# Shaping an antibody against a Luteimonas DUF2188 protein

The target is a DUF2188 domain-containing protein from Luteimonas, possibly just one domain of it, and the starting design is an antibody Fv. All the structures here are computer models, and each ranking reflects a prediction about the interface, with no affinity ever measured.

Target sequence: MERNLVVIEPAPTGWRVADDLAGSDTFATKAKAILAAYALASERQQRTGRAVAIKMPDGWGGTMVVGAEA

Starting design: VH: QVQLQESGPGLVKPSETLSVTCTVSGGSISSSNFYVGWIRQPPGKGLEWIGSISNSGRASYNPSLKSRVTISVDTSKNQFSLKLSSVTAADTAVYYCAREGAIEYGGRLMMFALYFAHWGQGTLVTVSS VL: DIQMTQSPSTLSASVGDSVTITCRASQSLDILLAWYQQKPGKAPKLLIYKLSTLQSGVPSRFSGSGSGTEFTLTISSLQPDDFATYYCQQLLEQPWTFGQGTKLEIK

HC and LC mark the antibody's heavy and light chains, and residues without either label belong to the target. Numbering runs sequentially along each chain, without a standard antibody scheme.

The starting design lies along a target helix. At one end, HC Tyr105 of CDR-H3 rests on Ala39 and makes a backbone hydrogen bond to Ser42, while HC Met111 and HC Leu114 meet Tyr38. Toward the other end, LC Asp30, LC Ile31 and LC Leu32 of CDR-L1 surround Leu35, and LC Leu92 of CDR-L3 covers Lys30, Ala31 and Ile34. Salt bridges join LC Asp30 to Lys32 and LC Glu93 to Lys30. Away from the helix, HC Pro63 and LC Pro95 touch Trp60, and LC Gln94 touches Met64.

Each design below is built from the baseline, the best design so far, and compared with it.

1. Tryptophan in place of HC Arg58, methionine in place of HC Leu114 and tryptophan in place of LC Leu92 together rank far worse. In the baseline, HC Arg58 has no steady partner, while the two leucines lie against the helix. The new design cannot be placed on the target with confidence, so there are no new contacts to read. A bulky indole at LC 92 might crowd the helix, but any of the three substitutions could be responsible.

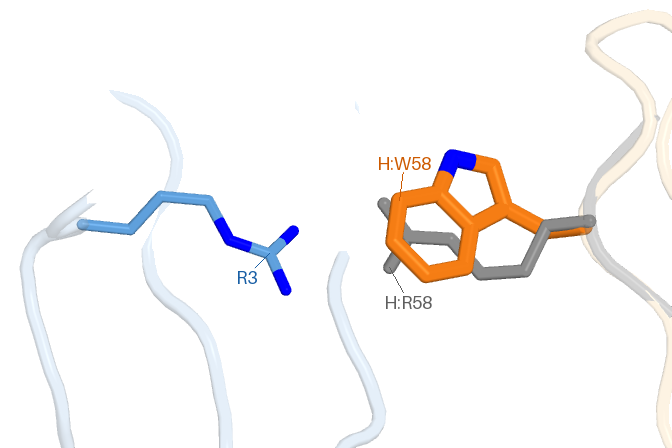
Tryptophan in place of HC Arg58 near target Arg3, laid onto the baseline pose, with the old side chain gray, the new one orange and target residues blue. Dashes in these pictures mark polar contacts in a single prediction; the discussion ignores those that don't recur across predictions.

2. With histidine in place of HC Phe112, the design ranks better. The phenylalanine has no consistent contact with the target, whereas the histidine settles against Tyr38. Its smaller, polar ring may be a good partner for tyrosine, which offers both an aromatic face and a hydroxyl. The pose also shifts: LC Gln27 gains a hydrogen bond to Lys30, LC Glu93 takes over from the two prolines at Trp60, and HC Asn33 moves from Glu69 to Ala68. This becomes the baseline.

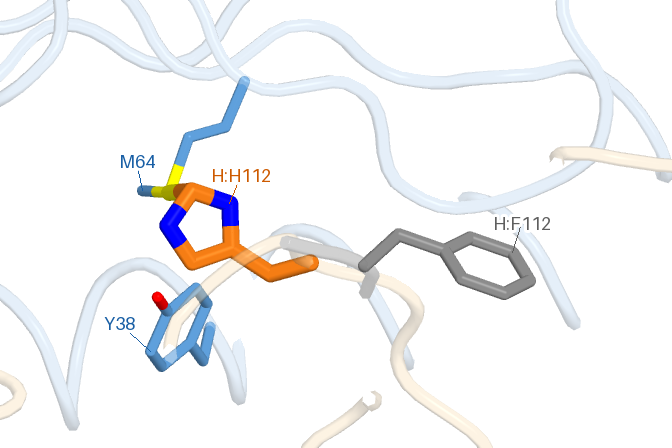
Histidine in place of HC Phe112, with target Tyr38 and Met64.

3. Tyrosine in place of LC Ser28 ranks worse. The serine only grazes Thr29 and Ala31, and the tyrosine makes fuller contact with both. However, the antibody shifts, restoring the proline contacts with Trp60 and bringing HC Met111 to Ile54, while losing the LC Gln27 hydrogen bond and the contacts with Trp60 and Ala68 that came with design 2. Extra bulk at this edge may cost more in overall fit than it adds locally, so the serine stays.

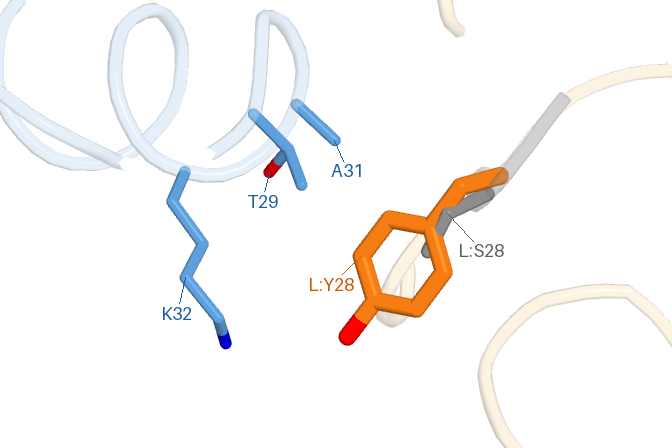
Tyrosine in place of LC Ser28, with target Thr29, Ala31 and Lys32.

4. A design with glutamate in place of HC Arg58 and methionine in place of HC Leu109 ranks worse. The arginine's faint contact with Thr63 and Val65 disappears. At HC 109, a backbone hydrogen bond to Ser42 gives way to methionine lying against Tyr38, Ser42 and Val66. Either the lost hydrogen bond or the reversed charge could account for the drop, and neither substitution is kept.

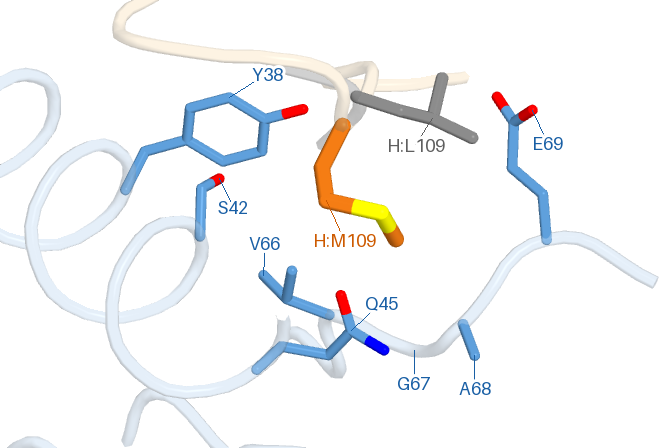
Methionine in place of HC Leu109, with target residues including Tyr38, Ser42 and Val66.

5. Phenylalanine in place of LC Leu32 gives a design that ranks better. The leucine touches Ala31 and Leu35, and the phenylalanine keeps both while reaching Ile34. These residues form a nonpolar patch across neighboring turns of the helix, which a broad ring probably covers more completely. In the accompanying shift, HC Arg108 gains a hydrogen bond to Gln45 and LC Ser28 settles on Thr29, while HC Asn33 leaves Ala68 and HC Tyr105 leaves Ala39. The phenylalanine joins the baseline.

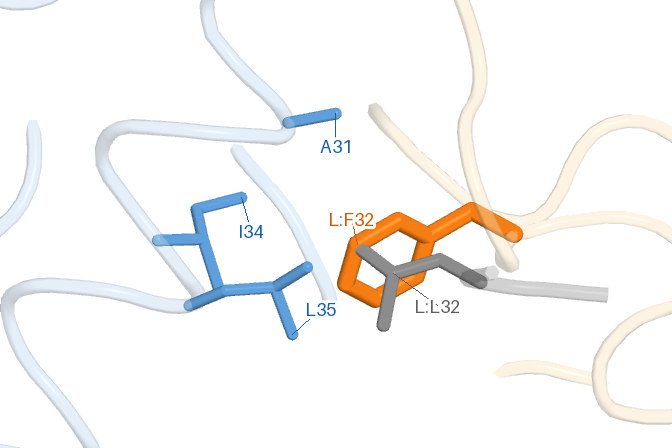
Phenylalanine in place of LC Leu32, with target Ala31, Ile34 and Leu35.

6. Phenylalanine in place of HC Tyr35, tyrosine in place of HC Leu109 and leucine in place of LC Glu93 rank worse as a set. HC 35 has no steady contact in either form. Where HC Leu109 only brushes Tyr38, the tyrosine reaches Ala41, Ser42, Gln45, Val52, Ile54 and Gly67, and hydrogen bonds to the Val52 backbone. LC Leu93 touches Lys30 and Ile34 but cannot make the glutamate's salt bridge with Lys30. The antibody adopts a different pose, and the new contacts may not make up for that rearrangement or the lost charge pair. The baseline is unchanged.

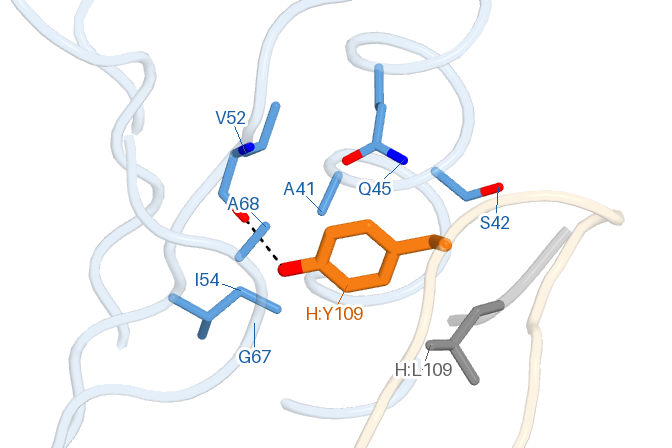
Tyrosine in place of HC Leu109 near target Ser42, Gln45, Val52 and Ile54, with the old binder laid onto the new pose.

7. The design with tryptophan in place of LC Asp30, threonine in place of LC Leu91 and tyrosine in place of LC Gln94 ranks far worse. Beforehand, LC Asp30 lies against Leu35, LC Gln94 skims Gly59, and LC Leu91 has no steady target contact. Afterward, no reliable pose emerges. The two new rings could crowd the interface, or the threonine could unsettle CDR-L3, and this design cannot separate those possibilities.

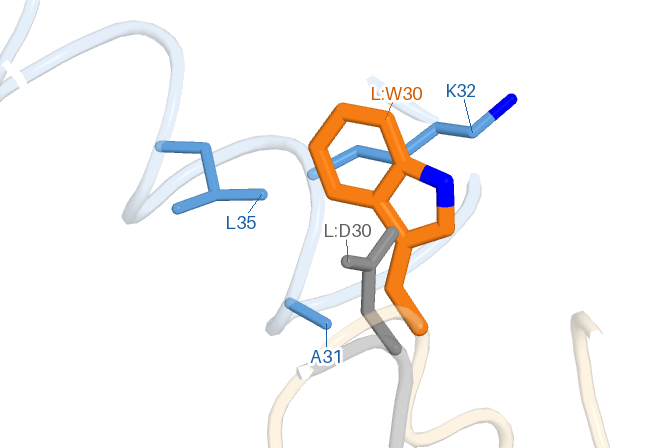
Tryptophan in place of LC Asp30, with target Ala31, Lys32 and Leu35.

8. On its own, glutamate in place of LC Gln94 ranks far worse. The glutamine makes only a glancing contact with Gly59, yet its nearly same-shaped replacement leaves the pose uncertain. So slight a contact does not explain so large a drop. One possibility is that a negative charge is unwelcome beside the loop bearing Asp58 and Trp60.

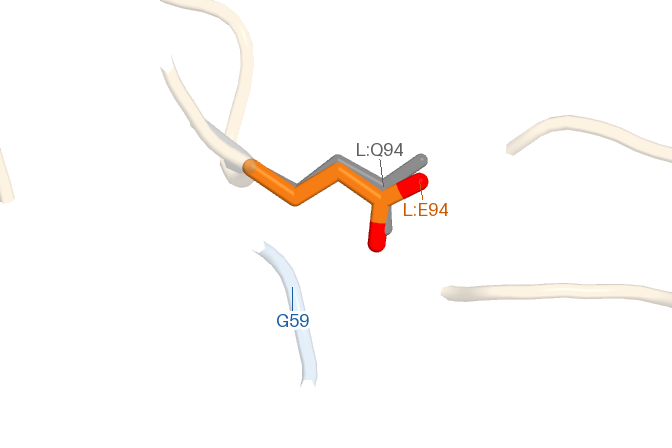
Glutamate in place of LC Gln94 near target Gly59, laid onto the baseline pose.

9. Combining phenylalanine in place of HC Tyr105, valine in place of HC Ala113 and phenylalanine in place of LC Leu92 ranks far worse. In the baseline, HC Tyr105 meets Leu35, LC Leu92 meets Lys30 and Ala31, and HC Ala113 has no regular partner. The new design has no dependable placement. It shares an aromatic residue at LC 92 with design 1, which is suggestive, although neither design isolates that substitution.

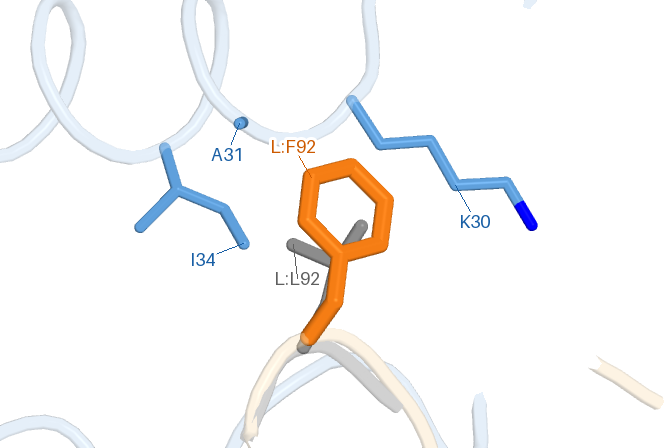
Phenylalanine in place of LC Leu92 near target Lys30, Ala31 and Ile34, laid onto the baseline pose.

10. Tyrosine in place of LC Leu92, with nothing else changed, ranks far worse. The leucine's fit against Lys30 and Ala31 is replaced by a complex too uncertain to interpret. Here an aromatic substitution at LC 92 is sufficient to cause the drop, which makes that position a likely contributor in designs 1 and 9. The start of the helix seems to suit leucine's compact, nonpolar shape.

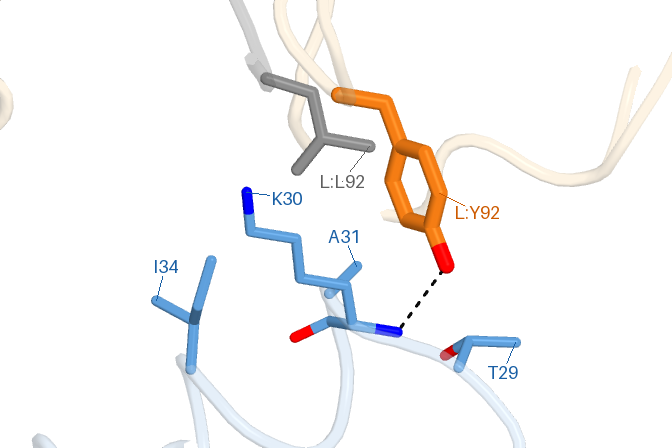
Tyrosine in place of LC Leu92, with target Thr29, Lys30, Ala31 and Ile34.

11. With isoleucine in place of HC Tyr35, phenylalanine in place of HC Leu109 and phenylalanine in place of LC Leu91, the design ranks far worse. HC 35 and LC 91 lack steady target contacts before and after, while HC 109 goes from grazing Tyr38 to resting on Tyr38 and Ser42. The pose shifts, and HC Met111 replaces HC Met110 at Tyr38 as HC Arg108 loses its hydrogen bond to Gln45. That loss may matter, as may changes in how the antibody supports its own loops. None of the substitutions is carried forward.

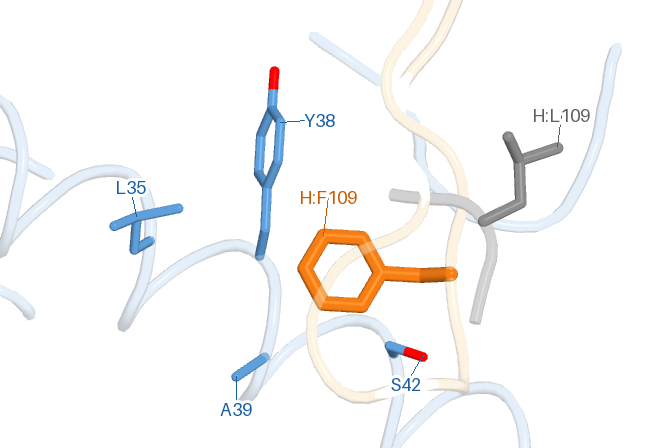
Phenylalanine in place of HC Leu109 near target Leu35, Tyr38, Ala39 and Ser42, with the old binder laid onto the new pose.

12. Proline in place of HC Met111 and leucine in place of LC Gln94 together rank better. The methionine's marginal contact with Met64 becomes a proline contact with Val66, on the same strand. LC 94 goes from skimming Gly59 to lying against Trp60. Proline may steady CDR-H3, and leucine offers the tryptophan a nonpolar partner, consistent with the poor showing of glutamate there. The credit cannot be divided, and both enter the baseline.

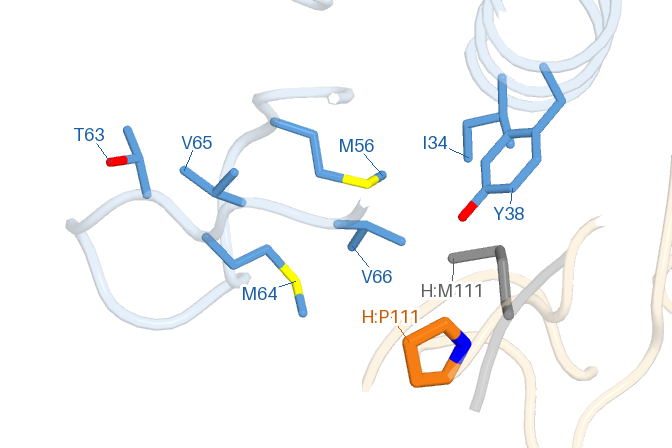
Proline in place of HC Met111, with target residues including Tyr38, Met64 and Val66.

13. A design carrying alanine in place of HC Gly101, phenylalanine in place of HC Tyr105 and alanine in place of HC Gly106 ranks better. HC 101 still has no steady target contact, and HC 106 keeps its backbone hydrogen bond to Ser42. HC 105 stays on Leu35 but no longer meets Tyr38. The contacts do not explain the gain, though replacing flexible glycines may help the loop hold its shape. All three are kept, and the result suggests that HC Phe105 was not the main problem in design 9.

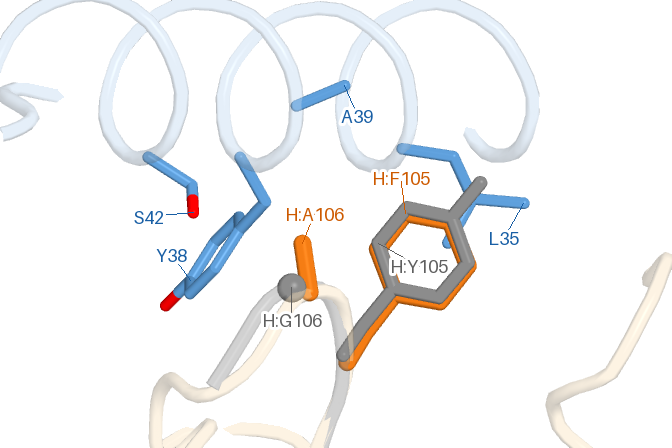
Phenylalanine in place of HC Tyr105 and alanine in place of HC Gly106, with target Leu35, Tyr38, Ala39 and Ser42.

14. Glutamate in place of LC Leu92 ranks far worse. The leucine sits against Ala31, and without it the model cannot settle on a trustworthy pose, even though Lys30 offers a positive charge nearby. Since glutamate fares as poorly as the aromatic residues, size alone is an unlikely explanation. The position appears to need both leucine's shape and its nonpolar character.

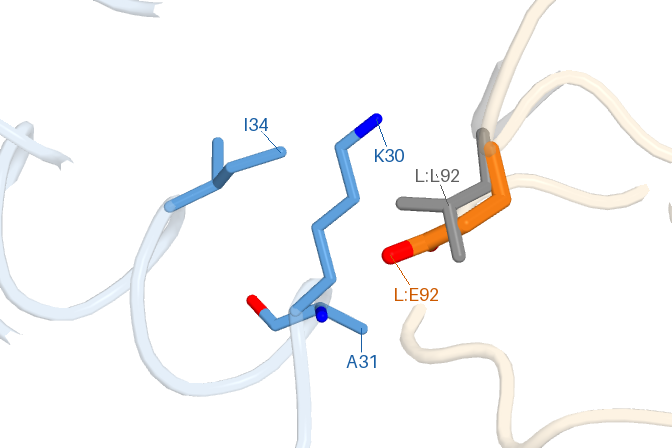
Glutamate in place of LC Leu92 near target Lys30, Ala31 and Ile34, laid onto the baseline pose.

15. Aspartate in place of HC Tyr61 leaves the ranking about the same. Both side chains make only fleeting contact with Trp60. Tolerance of such different chemistry suggests that this CDR-H2 position contributes little to the interface, and the baseline keeps its tyrosine.

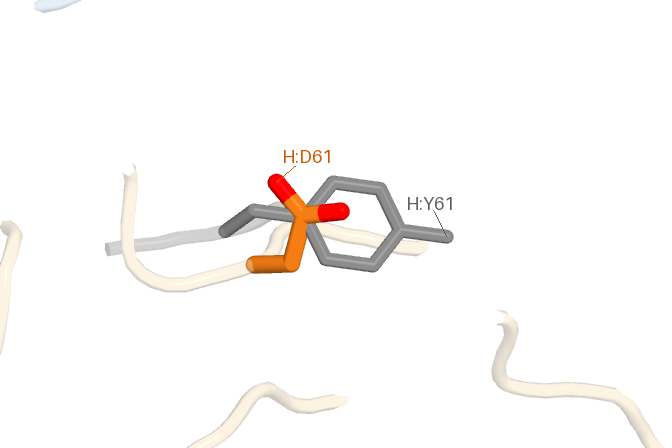
Aspartate in place of HC Tyr61, with no target residue close enough to be drawn.

The best design overall is design 13, which ranks far better than the start and has a confidently predicted interface. It carries HC Ala101, HC Phe105, HC Ala106, HC Pro111, HC His112, LC Phe32 and LC Leu94.

Final design: VH: QVQLQESGPGLVKPSETLSVTCTVSGGSISSSNFYVGWIRQPPGKGLEWIGSISNSGRASYNPSLKSRVTISVDTSKNQFSLKLSSVTAADTAVYYCAREAAIEFAGRLMPHALYFAHWGQGTLVTVSS VL: DIQMTQSPSTLSASVGDSVTITCRASQSLDIFLAWYQQKPGKAPKLLIYKLSTLQSGVPSRFSGSGSGTEFTLTISSLQPDDFATYYCQQLLELPWTFGQGTKLEIK

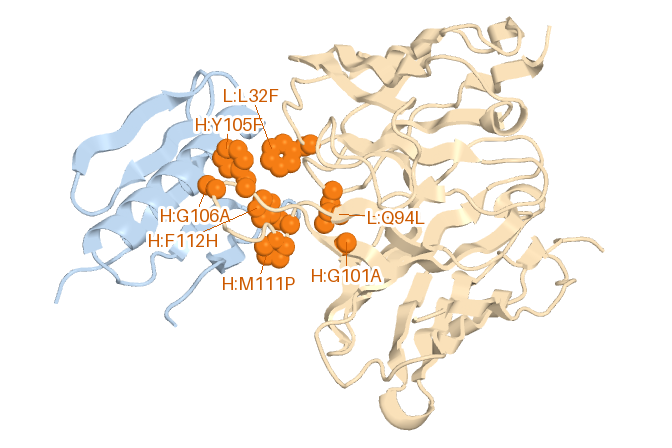
The final complex, with the target pale blue, the binder pale orange and side chains that differ from the start shown as orange spheres.

For this target, the predictions favor nonpolar cover over Ala31, Ile34 and Leu35. That means an aromatic ring at LC 32 and leucine at LC 92, with LC Asp30, LC Ile31 and HC Phe105 closing around Leu35. LC Glu93 supplies a negative charge for Lys30, and a small LC Ser28 fits beside Thr29.

Farther along the helix, the favored design surrounds Tyr38 with HC Arg108, HC Met110 and HC His112. The histidine hydrogen bonds to Tyr38 and also touches Met56 and Met64. The long arginine hydrogen bonds to Gln45 and the Val52 backbone, while the backbone of HC Ala106 engages Ser42. Beyond the helix, nonpolar partners complete the interface: HC Pro111 at Val66, and LC Leu94 and HC Pro63 at Trp60.

The predictions weigh most clearly against tyrosine or glutamate at LC 92, glutamate at LC 94 and tyrosine at LC 28. Other aromatic residues at LC 92 and replacements for HC Leu109 also fare poorly, though they appear only in combinations. Added local contact is favored here only when the rest of the antibody still sits well on the target.